User: What surface does this minibinder cover? Its target is an acetyltransferase (GNAT) domain protein from Gammaproteobacteria.

Target: MNAHYRLQTFSNSSNNETQLQSIYDLNQANTPEVGSLESMQHLKQLIDFSAYNLLVLKKDEIVGFIICMRENSAYGSENYKFFTKRLKKFLYVDRVAIDEQHRRAGLGQAIYEDISSQASNENLPVALEVNTQPVNQPSLNFHEKMGFDQVGIRDFDDHSVAYFIK

Starting binder: GAQASSDDDSSSSSGGSSTPARRRKLRAYYPVFYRFRRAARRPGQARRIRRLARRLRRMAAALKMRSRYFRGYINYVLRRLQ

Folding the sequences together gives this model.
Amino acid sequence: MNAHYRLQTFSNSSNNETQLQSIYDLNQANTPEVGSLESMQHLKQLIDFSAYNLLVLKKDEIVGFIICMRENSAYGSENYKFFTKRLKKFLYVDRVAIDEQHRRAGLGQAIYEDISSQASNENLPVALEVNTQPVNQPSLNFHEKMGFDQVGIRDFDDHSVAYFIK
Amino acid sequence: GAQASSDDDSSSSSGGSSTPARRRKLRAYYPVFYRFRRAARRPGQARRIRRLARRLRRMAAALKMRSRYFRGYINYVLRRLQ
Repeated sequence: MNAHYRLQTFSNSSNNETQLQSIYDLNQANTPEVGSLESMQHLKQLIDFSAYNLLVLKKDEIVGFIICMRENSAYGSENYKFFTKRLKKFLYVDRVAIDEQHRRAGLGQAIYEDISSQASNENLPVALEVNTQPVNQPSLNFHEKMGFDQVGIRDFDDHSVAYFIK
Repeated sequence: GAQASSDDDSSSSSGGSSTPARRRKLRAYYPVFYRFRRAARRPGQARRIRRLARRLRRMAAALKMRSRYFRGYINYVLRRLQ
């Protein structure tokens, strides 16, 4: 990762309202690829379900984030439940968003190298989904490159996903 | 750049989304949504944004679209035009 960027863990106990607002705005700018959040309270609830989260910072500017859950979370996502039903332990990537103006700086790879190191420390598979309708081809290509294997699919009313494990 | 997403409101449990006719209509919806997003990312596009939002709402009604998967972003953009 470029020396101008750094990774920093975060939780509801470590962030402030300004940071939460920045995360929320970045989330909404990356919809629908990143699921829409109804409110700041919805974001706080999401973070309450999480176990490992990173900010990507350039100086004091938040330019990306990732939110991850562990097994046995009360998180109600049908995609998360796909993995709960099939795996005893896992690190679930709920969402990753990178500011459009900061893409092509290796941030996605750096984030995934960090979370893969975390997962390896506990022998955890890394689990996630990617949209196939509407297709998110950049993300499909990225996860294939990062060594993920497709393990399932699901059609919802308005979109479809493929499930991946590494 | 990595782009992975999870939709927390994917709690839609309806099994009725799979008809060929509905899938064709849905495939027509996606390009209009991305035109909306492109307009939302550019300055001075308020009239186009509102016009595309109205079109998307009509298409969503014909699809009986229930989830917030697309609607969340559309509402977010419209609030910021105020």

Expert: It covers the target's helix around Y24 and Q28, the following loop through E38, and patches near P134 and D158. Aromatic binder residues meet the prolines, while arginines pair with acidic side chains. All structures and binding effects here are computed estimates that would need experimental confirmation.

User: Do the binder mutations Q3H and S11H improve binding over the parent sequence, our best design so far?

Expert: No, predicted binding is on a par, so the parent stays. H3 loses glutamine's backbone hydrogen bond to target S139, and H11 only grazes the target. Extra packing on target T31 and P32 may compensate.

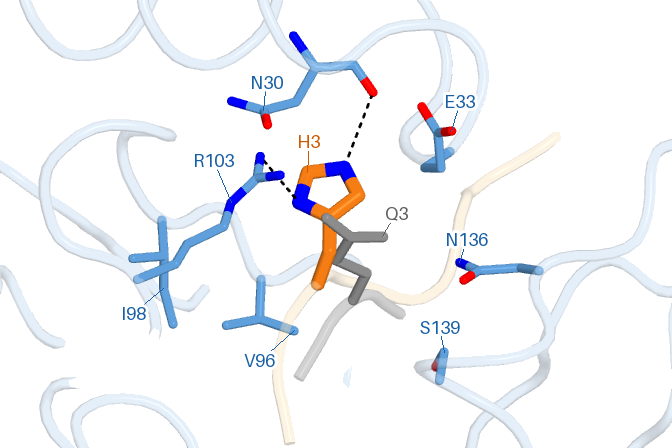
Q3H near target E33 and S139, with the old side chain gray, the new one orange and target residues blue. These views use one predicted model apiece and draw its polar contacts as dashes; the description keeps to bonds found in a majority of the models.

User: Would S5E with L26A compromise the binder's hold?

Expert: Yes, severely: the prediction finds no reliable pose. Alanine shortens a leucine that rests on target D158, and glutamate puts negative charge where S5 skims target E33, D94 and E129. Either could be responsible.

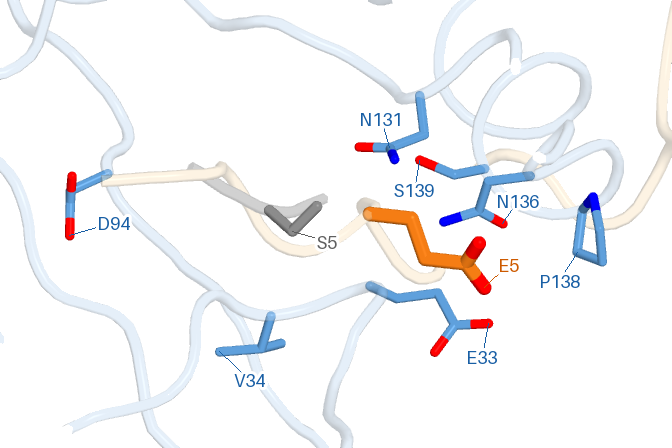
S5E near target E33, V34 and D94.

User: Are A2K, Q3L and F33Q bad news for binding?

Expert: Yes, predicted binding suffers greatly, with no convincing placement. In the parent, A2 touches target F142, Q3 bonds to target S139 and F33 lies against target P32. Losing that ring-on-proline contact is one plausible cause among three.

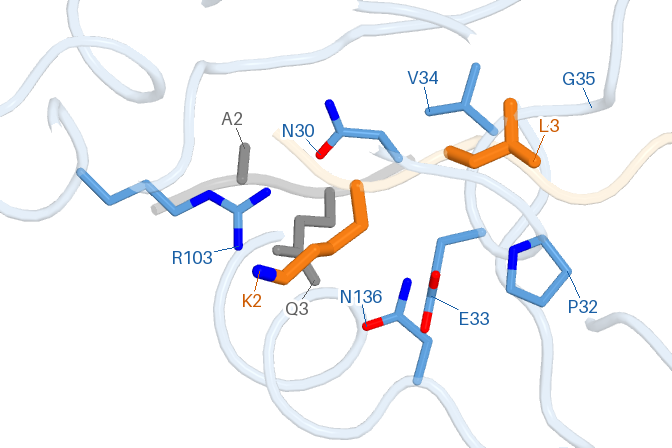
Q3L and A2K near target N30, E33 and N136.

User: Does the A4V, S6N variant bind better?

Expert: No, it is predicted to be about level and is not kept. Both original residues only brush the target. V4 just reaches target R95 and N6 has no stable partner, so little seems to be at stake.

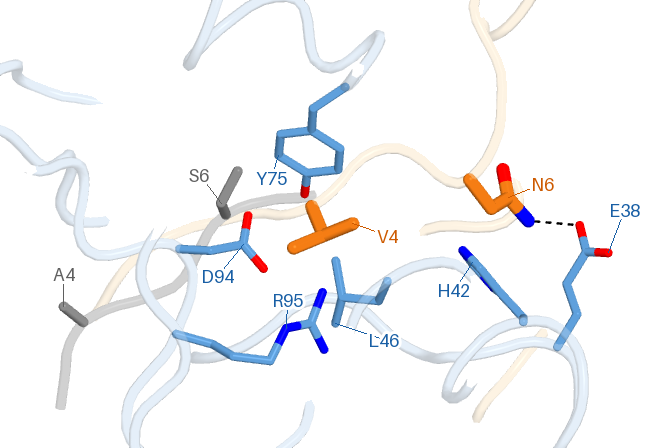
S6N and A4V near target Y75, D94 and R95.

User: Would S14R with Y30G loosen the hold?

Expert: Yes, the predicted loss is large, and the binder has no dependable pose. S14 has no steady contact, but Y30 covers target P134 and hydrogen-bonds to the target's D158 backbone. Glycine removes both and favors helix less, making it the likelier cause.

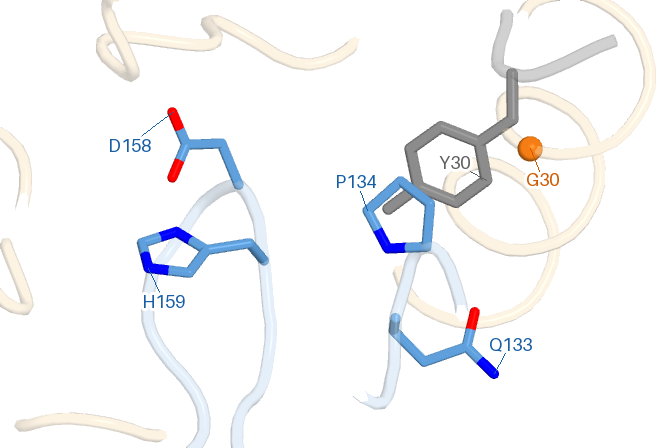
Y30G near target Q133, P134 and D158.

User: Is F70L with Y73V bad news?

Expert: Yes, this variant is predicted to be far worse and cannot be placed with confidence. F70 spans target P32 and P134, while Y73 lies on target Q28 and T31. Smaller aliphatic side chains probably cannot cover what the rings do.

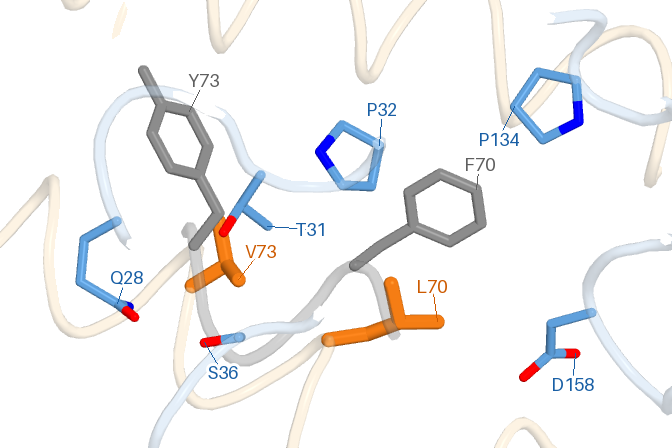
Y73V and F70L near target Q28, T31, P32 and P134.

User: Do S10D, A28R and Y69F improve on the parent?

Expert: Yes, predicted binding improves, and this becomes the parent sequence. Without its hydroxyl, F69 gives up hydrogen bonds to target P32 and N131. It keeps packing on target P32 and H159, adds V34 and G35, and bonds through its backbone to target S36. D10 hardly touches and R28 has no steady partner, so a better-seated ring is a plausible, though unisolated, cause.

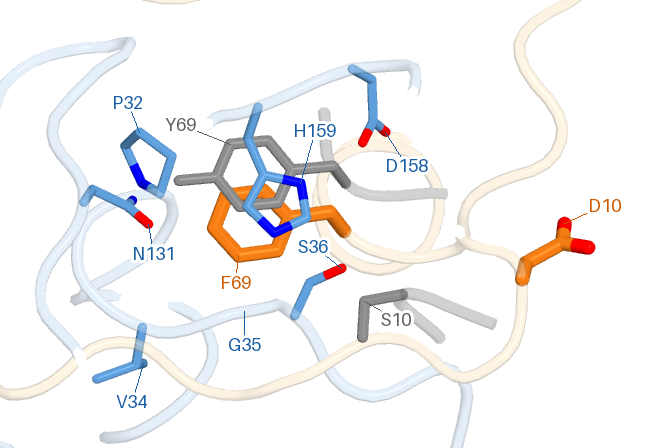
Y69F and S10D, with target P32, V34, S36 and H159.

User: Would R41K compromise the hold?

Expert: Yes, the modelled hold weakens, so arginine stays. Both residues hydrogen-bond to the target's A29 backbone, and the contacts do not explain the difference.

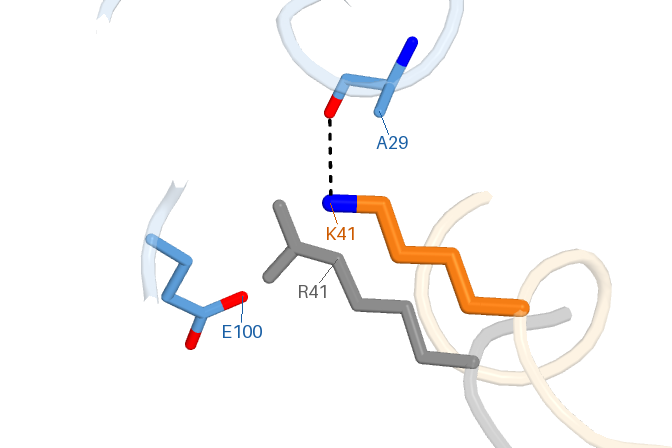
R41K near target A29 and E100.

User: Are S12G, S13N and R68I bad news?

Expert: Yes, predicted binding suffers. I68 still leans on target E38 but loses the backbone bond to target S36, and N13 loses serine's backbone bond to target R154. Position 12 has no steady contact either way. Either lost bond could matter.

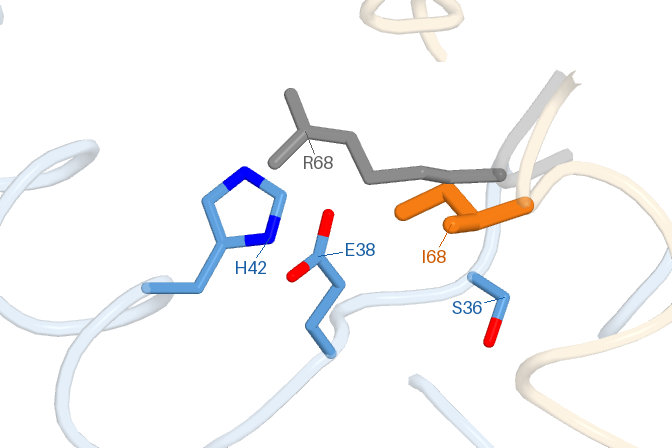
R68I near target S36, E38 and H42.

User: Does Q3N alone improve binding?

Expert: No, predicted binding declines. Asparagine keeps the bonds to target N30 and S139 and adds one to N136, but loses glutamine's packing on N30 and E33. Shorter reach may be the cost, although the earlier variant with histidine here broke even.

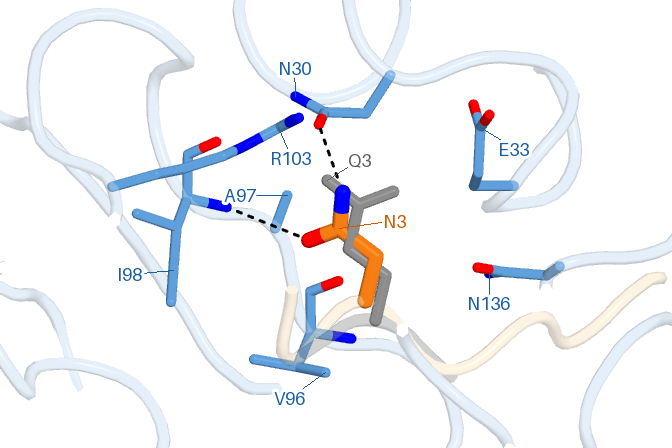
Q3N near target N30, E33 and N136.

User: Would R35E weaken the hold?

Expert: Unlikely; the hold is predicted to tighten, and the mutation is carried forward. Neither residue steadily touches the target, so contacts offer no explanation. Glutamate might ease repulsion within the binder's arginine-rich helix.

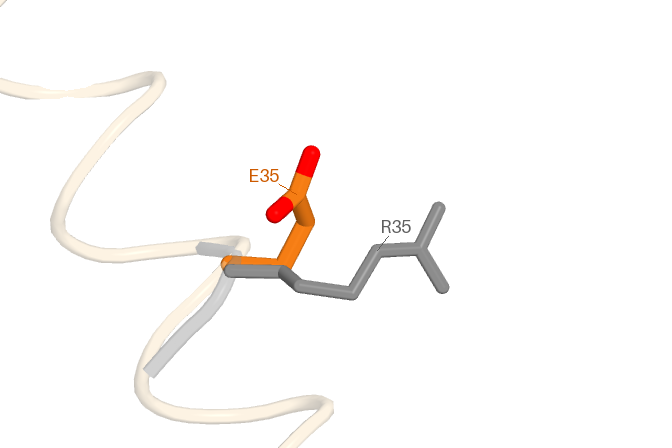
R35E, with no target residue close enough to draw.

User: Is P31A with R68L bad news?

Expert: No, good news: predicted binding rises, and both join the parent sequence. L68 keeps arginine's packing on target E38 and its backbone bond to target S36, which the isoleucine variant loses. Position 31 has no steady target contact. Unchanged contacts cannot explain the gain, though replacing proline may steady the binder's first helix.

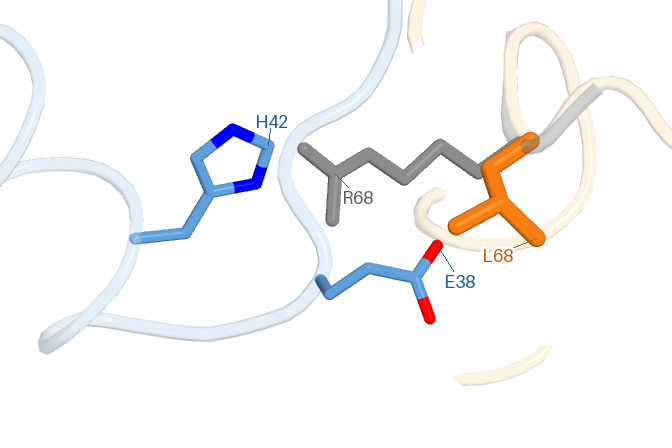
R68L near target E38 and H42.

User: Does the S6D, G72Y variant bind better?

Expert: No, predicted binding declines. S6 now bonds to target D94 and E129; aspartate trades that for a salt bridge with target R95 while sitting near D94's like charge. Y72 packs on target S36, L37 and E38 but loses glycine's backbone bonds to Q28, S36 and E38. Repulsion or crowding could each contribute.

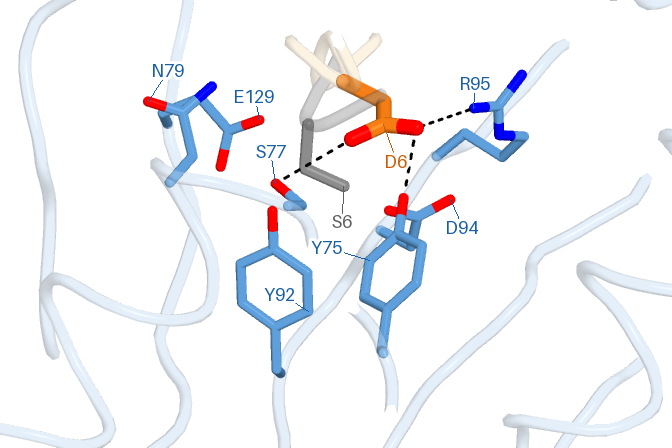
S6D near target D94, R95 and E129.

User: Would R37S with R66T compromise the hold?

Expert: Yes, the predicted hold is far weaker, with no trustworthy pose. R37 bonds to the target's T31 backbone and forms a salt bridge with target E33, and serine lacks its reach and charge. R66 bonds to target D157 through its backbone, which threonine could in principle preserve.

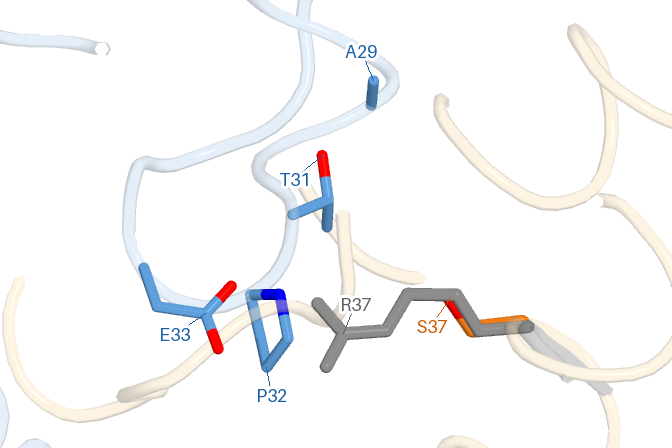
R37S near target T31, P32 and E33.

User: Are S5N, G16A and R37A bad news?

Expert: Yes, predicted binding drops sharply and the placement is uncertain. In the parent, S5 rests on target V34 and G16 grazes target D155. Alanine removes R37's bonds to target T31 and E33. Both variants lacking this arginine fare badly, which suggests it matters, though neither changes it alone.

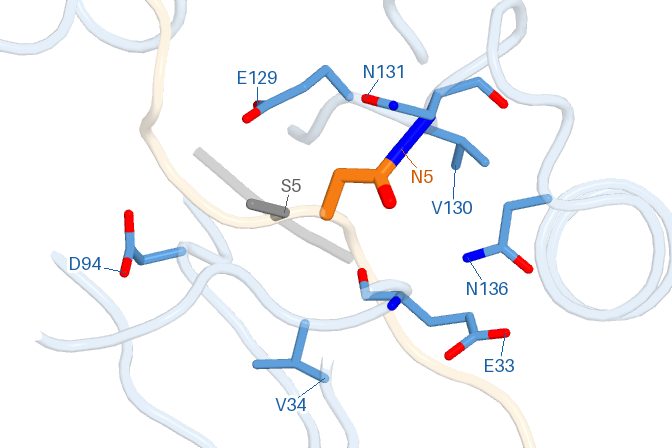
S5N near target E33, V34 and N131.

User: Does R66P with S67Y improve binding?

Expert: No, it is predicted to decline. Both original residues make backbone bonds to target D157, and S67 also bonds to target D158. P66, which has no backbone NH, merely packs on D157, while Y67 scarcely reaches D158. Losing these polar links probably accounts for the decline.

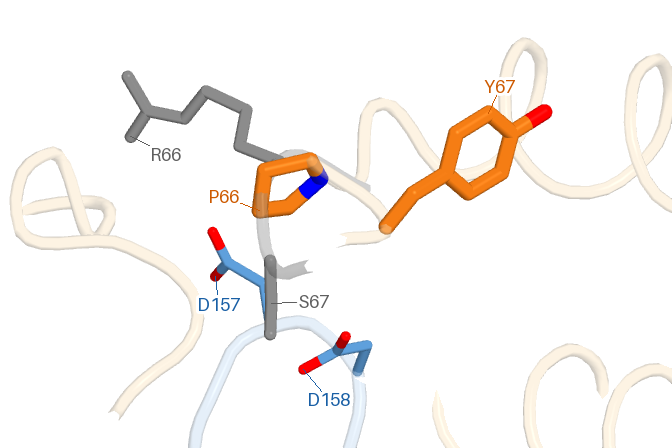
S67Y and R66P near target D157 and D158.

User: Would reverting with D10S compromise the hold?

Expert: Unlikely; the modelled hold stays about the same, and the parent keeps D10. Aspartate only brushes target E78, and serine has no lasting contact. This suggests that S10D contributes little to the earlier gain with A28R and Y69F.

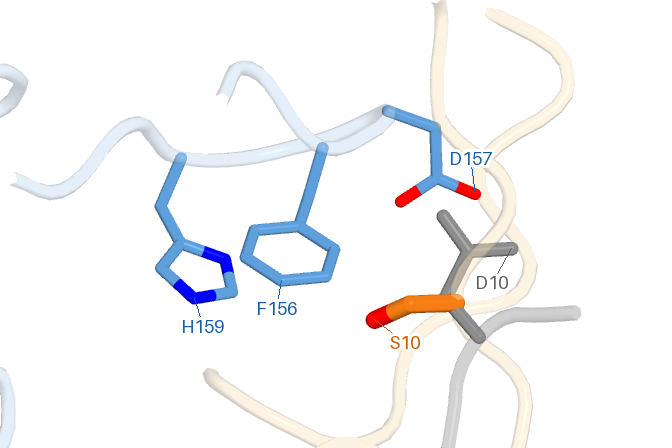
D10S near target F156, D157 and H159.

User: Is R71F bad news?

Expert: Yes, predicted binding suffers greatly. R71 forms a salt bridge with target E38, whereas phenylalanine finds no steady partner. Binder S67, L68 and F69 also lose contacts with target D157, S36 and V34, respectively, so the charge pair may hold that loop in place.

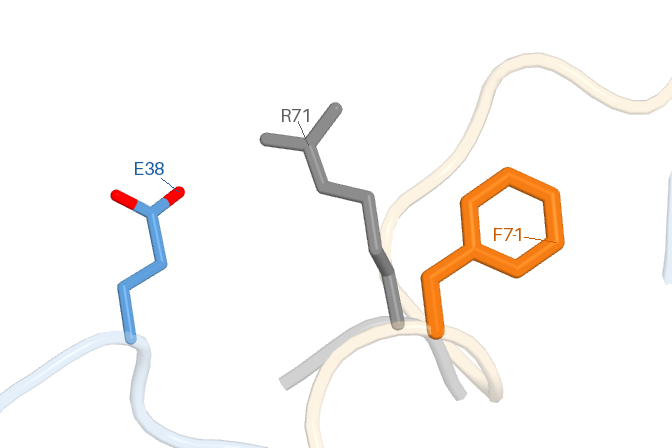
R71F near target E38.

User: Which design is best overall?

Expert: The one carrying S10D, A28R, P31A, R35E, R68L and Y69F. Its predicted binding is far better than the starting binder's, with a confidently modelled interface.

Final binder: GAQASSDDDDSSSSGGSSTPARRRKLRRYYAVFYEFRRAARRPGQARRIRRLARRLRRMAAALKMRSLFFRGYINYVLRRLQ

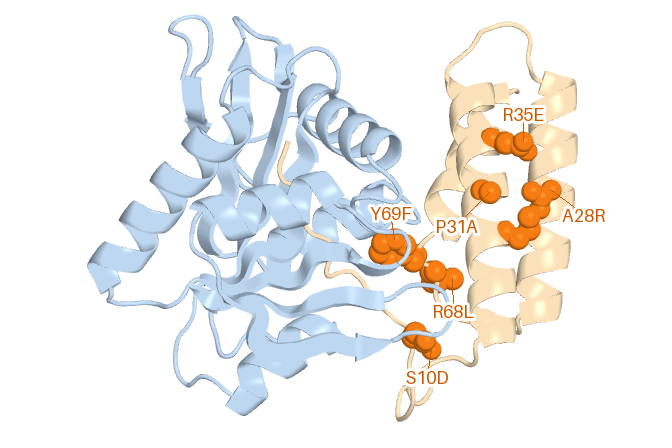
The final complex, with the target pale blue, the binder pale orange and side chains that differ from the start as orange spheres.

User: What does this target want from a binder?

Expert: The predictions favor aromatic rings at binder positions 30, 33, 69, 70 and 73, covering target T31, P32, P134 and their neighbors, although these are changed only alongside other mutations. They favor arginine at 71 for target E38, at 41 for A29 and E100, and probably at 37 for T31 and E33.

They also favor glutamine over asparagine at binder position 3, and side chains compatible with close hydrogen bonding: serine at 6 and 67, leucine at 68 and glycine at 72. Away from the interface, glutamate at 35 and possibly alanine at 31 help in the models.

The changes to avoid, by these predictions, are shrinking the rings, replacing those interface arginines, adding acid beside target D94, and placing proline or bulky residues where the binder's backbone meets the target.